A tyrosine on a helix, followed closely by a methionine and a loop aspartate, marked the binding site on this Asp23/Gls24 family envelope stress response protein from Bacillota. The site also took in an acidic helix, a strand and its adjoining loop.

Target sequence: MAKEFIQLPSRDSLGTINLNRSVFSTIATNVIDETENVQLFEGSKPFKGGVQTRIEDNQLWLTVPVRIQYNTNVTDICASLQNQIFESISYMTDYKPESIEIEVVGFLF

Starting minibinder, 82 residues: DNISGFPQEVQDLYNALVAFYSLLSKRLERLLRRAARVFVRSLKRARGSKKREERVSRRAEKLLEAFLPNPTPEAAAAIAAA

A model of the two together, with the target as the first chain:
């Protein structure tokens, strides 16, 4: 069963703290939008775009489809994006995702 | 955190959520304040482009809507009994 949220441990909540999957996709989108040489792939029929999330066993995997500026170091940009998205999610949610995959679907010329 | 640069409905939603969680979960209140800090910075970075400012504001609202209360059945029953 796919889950819609990540549960956080809490000692002072009125119950379970649940973070909807859209929290994580919105954070990742914000990081990409602030990055000058990267553009989020929003989709093109029949290809589904946008940040993809998978939640299983209270673990989160993200896939971030992007186009990257053609005259850049793709490997370094992807590593930097992975780190920035991981740090932003960790800071804003106190949850550390299991995996952040930057999927290069094309280039910006 | 100075959220005055955002549309009024975003400010109202943020303030309502902070007020709600300040009574129920210090952890969620803290996370909301961190989110505000990040999105205030994002809005400042978007300054000079109305299109980018609008995107940042829409994402901020979408994020806050994801924090809307979704209590457990036990908590919901307790609230209804009050």
């Amino acid at each position: 069963m796919a889950k819609e949220f990540i549960q956080l441990p809490s000692r002072d909540s009125l119950g379970t703290i649940n973070l909807n999957r859209s929290v994580f996709s919105t954070i990742a989108t914000n990081v990409i939008d602030e990055t000058e040489n990267v553009q989020l792939f929003e989709g093109s029929k029949p290809f589904k775009g946008g940040v993809q999330t998978r939640i299983e066993d209270n673990q989160l995997w993200l896939t971030v489809p992007v186009r990257i500026q053609y005259n850049t170091n793709v490997t370094d940009i992807c590593a930097s994006l992975q780190n920035q998205i991981f740090e932003s999610i960790s800071y804003m949610t106190d949850y550390k995702p299991e995996s952040i995959e930057i999927e290069v679907v094309g280039f910006l010329f | 955190d100075n959220i005055s640069g955002f549309p009024q409905e975003v400010q109202d939603l943020y303030n309502a959520l902070v007020a709600f969680y300040s009574l129920l979960s210090k952890r969620l209140e803290r996370l909301l304040r961190r989110a505000a800090r990040v999105f205030v910075r994002s809005l400042k970075r978007a300054r000079g482009s109305k299109k980018r400012e609008e995107r940042v504001s829409r994402r901020a609202e979408k994020l806050l809507e994801a924090f809307l209360p979704n209590p457990t059945p036990e908590a919901a029953a307790a609230i209804a009994a009050a």

All structures and outcomes here were computed, and none was confirmed by experiment.

The first variant combined L63V and A66G. Binder Leu63 had packed against target Val23 and Thr26, while Ala66 grazed target Asn20, Ser22 and Val23. The pair ranked higher and became the current lead. Val63 kept the Thr26 contact, and binder Gly66, Leu68 and Asn70 formed backbone hydrogen bonds with target Asn20, Asn18 and Thr16, respectively. Glycine's flexibility may have let the two strands pair, though neither substitution was tested alone.

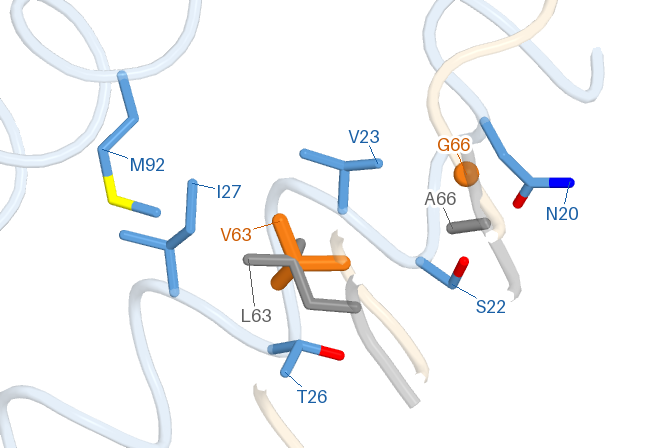
L63V and A66G near target Asn20, Val23 and Thr26, with old side chains gray, new ones orange and target residues blue. Throughout, dashed lines are the polar contacts of just the one model drawn; the discussion ignores those that don't recur across predictions.

S25A and R34G changed a serine that skimmed target Asp12 and an arginine that packed on target Tyr91, hydrogen-bonded to its backbone and formed a salt bridge with Asp94. Computed binding went down. Ala25 sat much as the serine had, but Gly34 hardly reached Tyr91. The lost contact, or glycine's tendency to loosen a helix, could explain the drop.

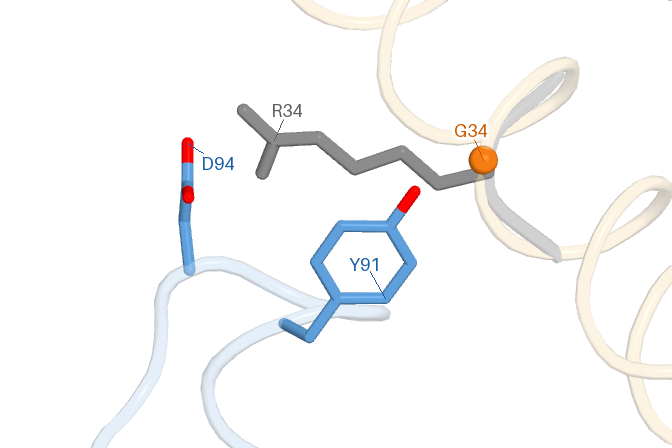
R34G beside target Tyr91 and Asp94.

V56N came with A75Y. The binder's Val56 had lightly touched target Asn30, and its Ala75 had rested on target Leu14. This variant was a poorer predicted binder. Both new residues kept the same partners, so the contacts offered no explanation.

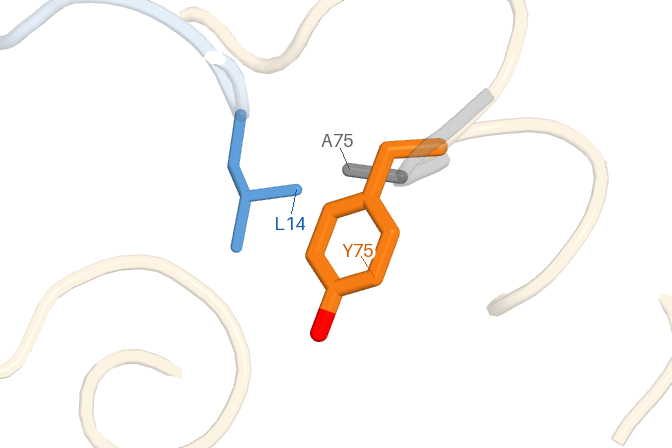
A75Y beside target Leu14.

R45Y and T72E replaced an arginine salt-bridged to target Glu34 and a threonine that met target Leu14 through packing and a backbone hydrogen bond. The ranking hardly moved, and the current lead stayed. Tyr45 only brushed Glu34, Glu72 had no stable partner, and binder Leu68 lost target Asn18. A new salt bridge from binder Arg30 to target Asp94 may have offset the losses.

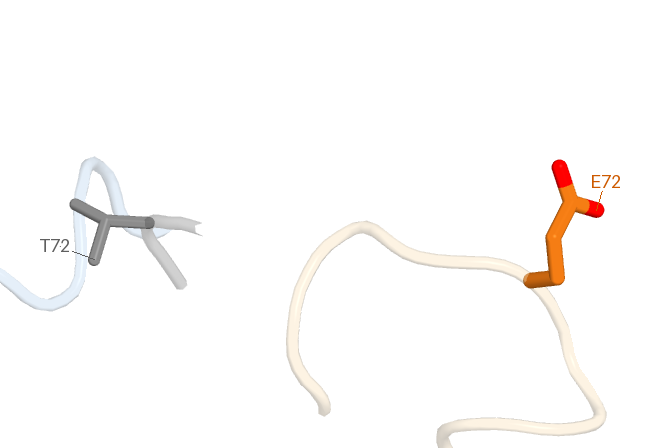
T72E, with the old binder laid onto the new pose and no target residue close enough to draw.

In the variant carrying L24Y and L68F, the first leucine had grazed target Asp12 and Leu14, while the second had packed on target Asn18 and bonded to its backbone. Computed binding was about the same. Tyr24 remained peripheral, and Phe68 kept the backbone bond while adding contact with target Phe5, apparently to little benefit.

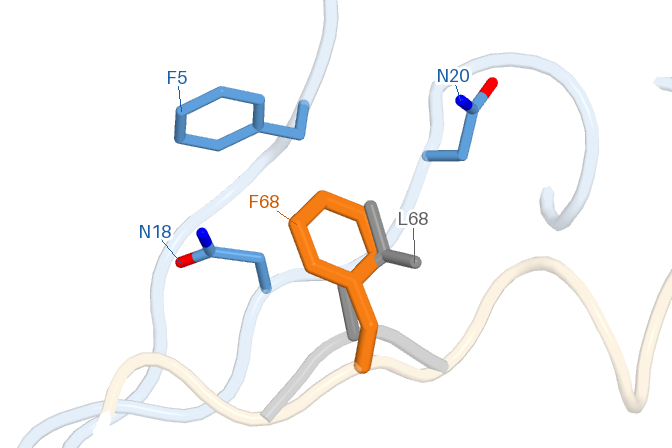
L68F near target Phe5, Asn18 and Asn20.

L68S alone changed that same binder leucine on target Asn18. It ranked level with the current lead and was not kept. Serine gave up the packing but preserved the backbone hydrogen bond, suggesting that the side chain at this strand position mattered little.

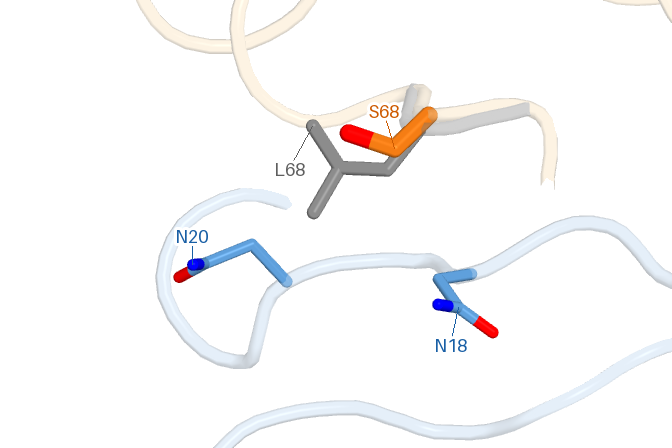
L68S near target Asn18 and Asn20.

L28G removed a side chain in the binder's second helix that had lain against target Ile17. The substitution was expected to enhance affinity and was carried forward. Gly28 scarcely touched Ile17, while binder Arg30 gained a salt bridge to target Asp94. Removing bulk may have allowed the helix to settle more favorably against the target.

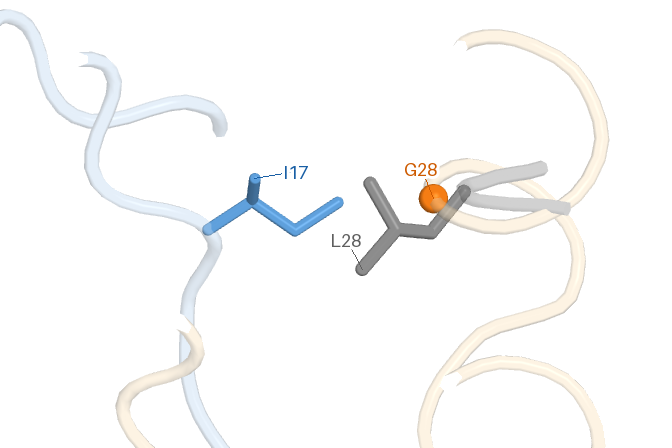
L28G beside target Ile17.

Next door, R27I replaced an arginine that hydrogen-bonded to the backbone of target Pro9, packed on Ile17 and formed a salt bridge with Asp94. The variant ranked lower. Ile27 retained only a glancing contact with Ile17, probably because a short, nonpolar side chain could supply neither arginine's reach nor its polar bonds.

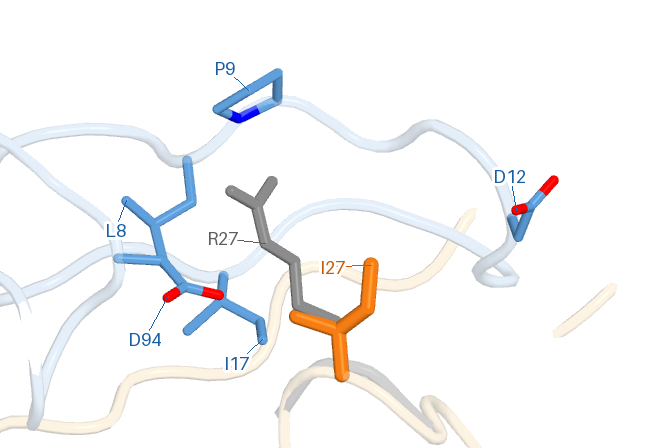
R27I among target Leu8, Pro9, Ile17 and Asp94.

L23V and V56L altered binder residues that lay just within reach of target Leu14 and Asn30, respectively. Computed binding fell. Val23 stayed marginal and Leu56 brushed target Asn30 and Glu34, while binder Phe39 lost its packing on Asn30 and binder Arg59 on target Thr29. Both variants that replaced Val56 fared worse, hinting that it helped position its neighbors, but each carried a second substitution.

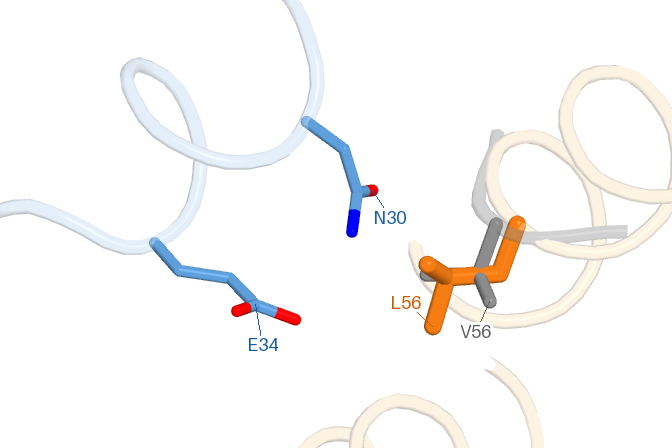
V56L near target Asn30 and Glu34.

F67Y and N70E both lay in the binder's strand, where Phe67 had packed on target Leu19 and Asn70 had hydrogen-bonded to target Thr16. Predicted affinity was essentially unchanged. Tyr67 added contact with target Val23 and a hydrogen bond to the Met92 backbone, and Glu70 bonded to target Asn18. The backbone pairing with Thr16 and Asn18 was lost, however, so gains and losses may have cancelled.

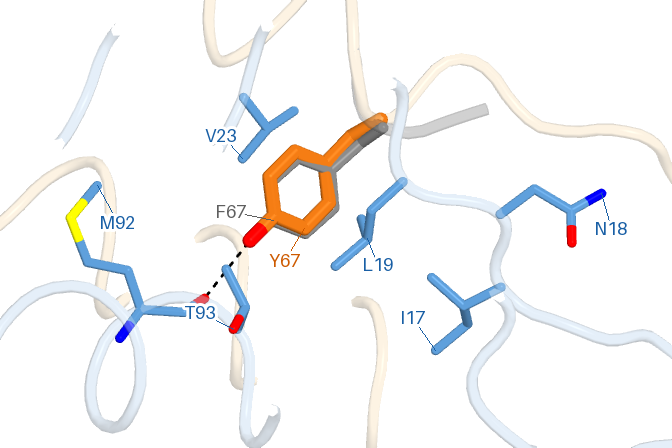
F67Y near target Leu19, Val23 and Met92.

L23F was paired with F39I. Binder Leu23 had skimmed target Leu14, whereas binder Phe39 had packed against target Asn30 and Met92. Together the substitutions were expected to reduce affinity. Phe23 gained no contact, and Ile39 only grazed Met92. Losing the aromatic ring's reach was a plausible cause, although position 23 had also changed in an earlier lower-ranking variant.

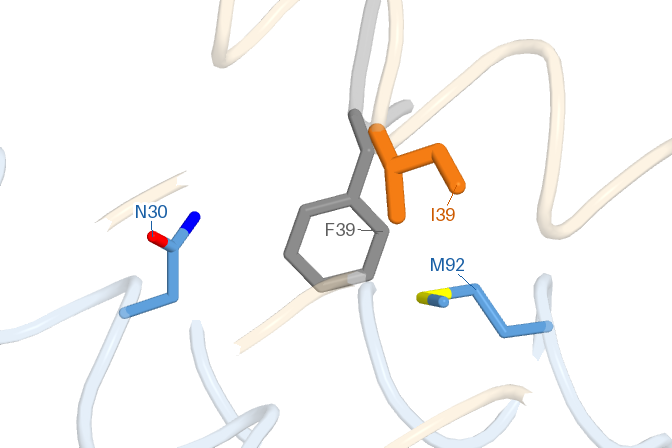
F39I near target Asn30 and Met92.

R34A and R55G removed two binder arginines, one engaging target Tyr91 and Asp94, the other salt-bridged to target Asp33. The variant ranked alongside the current lead, which was retained. Both salt bridges disappeared, but Ala34 still packed on Tyr91. Set against the earlier glycine at 34, this suggested that packing or helix stability counted for more there than charge.

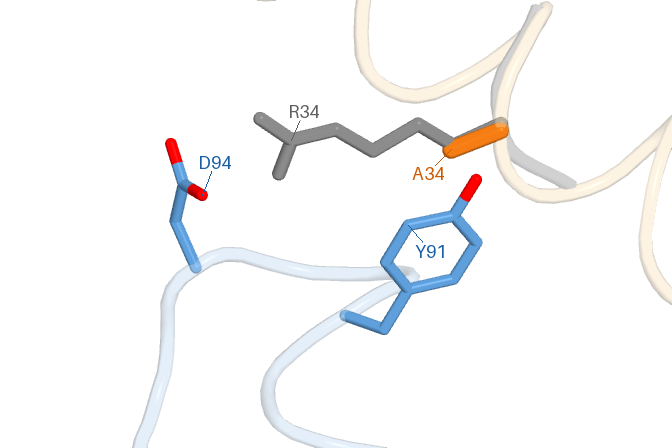
R34A beside target Tyr91 and Asp94.

R45K and R59M faced the target's acidic helix. Binder Arg45 had paired with target Glu34, and binder Arg59 had stretched across target Thr26, Thr29, Asn30 and Asp33, making polar bonds to the latter two. Computed binding held steady. Lys45 kept its salt bridge, while Met59 lost the polar bonds but preserved most of the packing, so a long side chain may have been enough at 59.

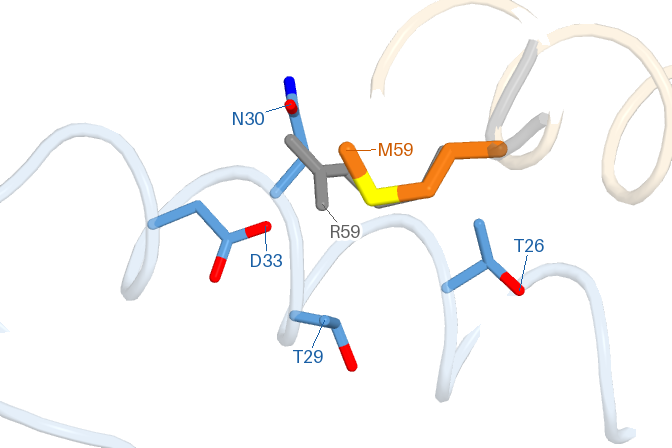
R59M against target Thr26, Thr29, Asn30 and Asp33.

R52K and K62Y changed an arginine with no consistent target contact and a lysine resting on target Ser22. The result was neither a better nor a poorer predicted binder. Lys52 remained unengaged and Tyr62 lightly touched target Ser22 and Thr26, consistent with tolerant positions at the rim.

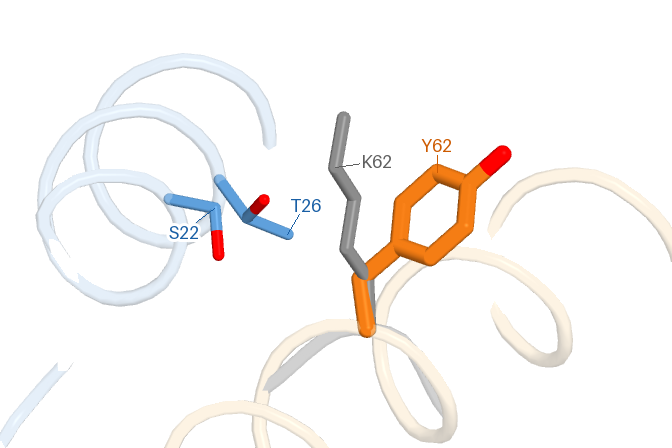
K62Y near target Ser22 and Thr26.

L24F and R34H replaced a leucine that by then packed on target Leu14 and the arginine at target Tyr91 and Asp94. Computed binding went up, making this the current lead. Phe24 spread across target Ser10, Leu14, Gly15 and Thr16, and binder Ser25 gained a hydrogen bond to the Ser10 backbone. His34 kept the Tyr91 interactions without the salt bridge. Broader coverage of the loop seemed the likelier cause, though it was not isolated, and tyrosine at 24 had made no such contacts in an earlier background.

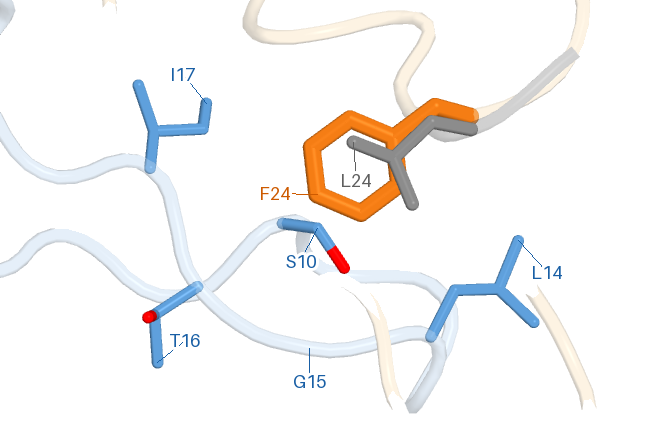
L24F against target Ser10, Leu14, Gly15 and Thr16.

F39H and G66Q changed the phenylalanine on target Asn30 and the glycine whose backbone bonded to target Asn20. This variant ranked far lower. It could not be placed reliably on the target, so its contacts were unknown. A side chain at 66 may have obstructed strand pairing, or the more polar histidine may have disturbed packing at 39.

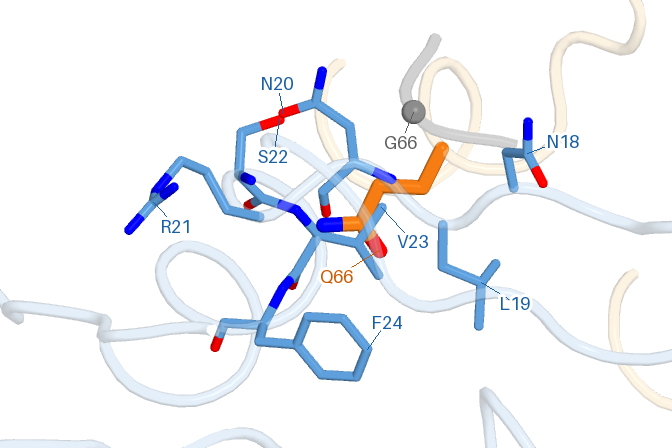
G66Q laid onto the earlier design's pose, near target Asn20, Ser22 and Val23.

H34R and F67Y were made together, at the histidine on target Tyr91 and the phenylalanine on target Leu19. No real change in rank followed. Arg34 regained the salt bridge to target Asp94 as binder Arg30 lost its own, and Tyr67 bonded to the backbone of target Met92 as binder Leu31 and Ala35 lost their packing on it. The variant appeared to trade contacts of similar worth.

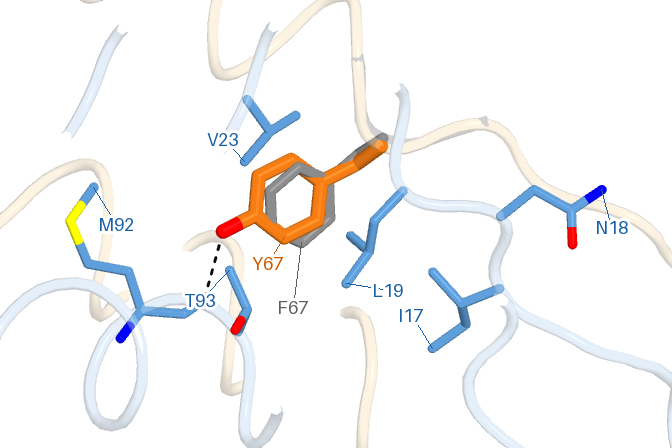
F67Y near target Leu19, Met92 and Thr93.

G28I and R55N replaced the glycine just touching target Ile17 and the arginine paired with target Asp33. The combination was a poorer predicted binder. Ile28 packed on Ile17 and Asn55 had no lasting contact, while binder Phe24 and Ser25 lost part of their hold around target Ser10. Because losing Arg55 had been tolerated before, renewed bulk at 28 was the likelier cause.

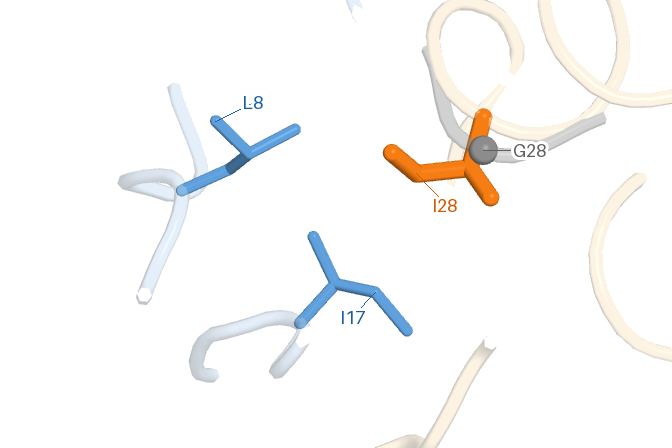
G28I near target Leu8 and Ile17.

The best design overall carried L24F, L28G, R34H, L63V and A66G. It ranked far higher than the start, and its interface was predicted with confidence.

Final sequence: DNISGFPQEVQDLYNALVAFYSLFSKRGERLLRHAARVFVRSLKRARGSKKREERVSRRAEKVLEGFLPNPTPEAAAAIAAA

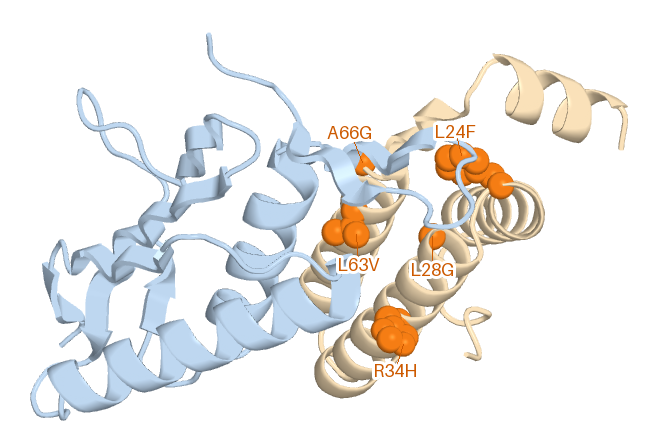
The final complex, with the target pale blue, the binder pale orange and side chains that differ from the start as orange spheres.

The predictions favored a binder that paired its backbone with the target from Leu14 to Asn20, an arrangement that filled out with glycine at binder position 66 and valine at 63. In the second helix they favored arginine at 27, reaching target Pro9 and Asp94, and glycine at 28, leaving room over target Ile17. Single substitutions supported both of those preferences. Paired substitutions pointed less firmly to phenylalanine at 24 across the target loop, phenylalanine at 39 on target Asn30, valine at 56, and a residue at 34 able to pack on target Tyr91.

The side chain at binder position 68 and the individual salt bridges from 34, 45, 55 and 59 appeared negotiable. The predictions argued against bulk at 28 and a short nonpolar residue at 27 and, more tentatively, against glycine at 34, a large side chain at 66, or replacing the binder's Leu23, Phe39 or Val56.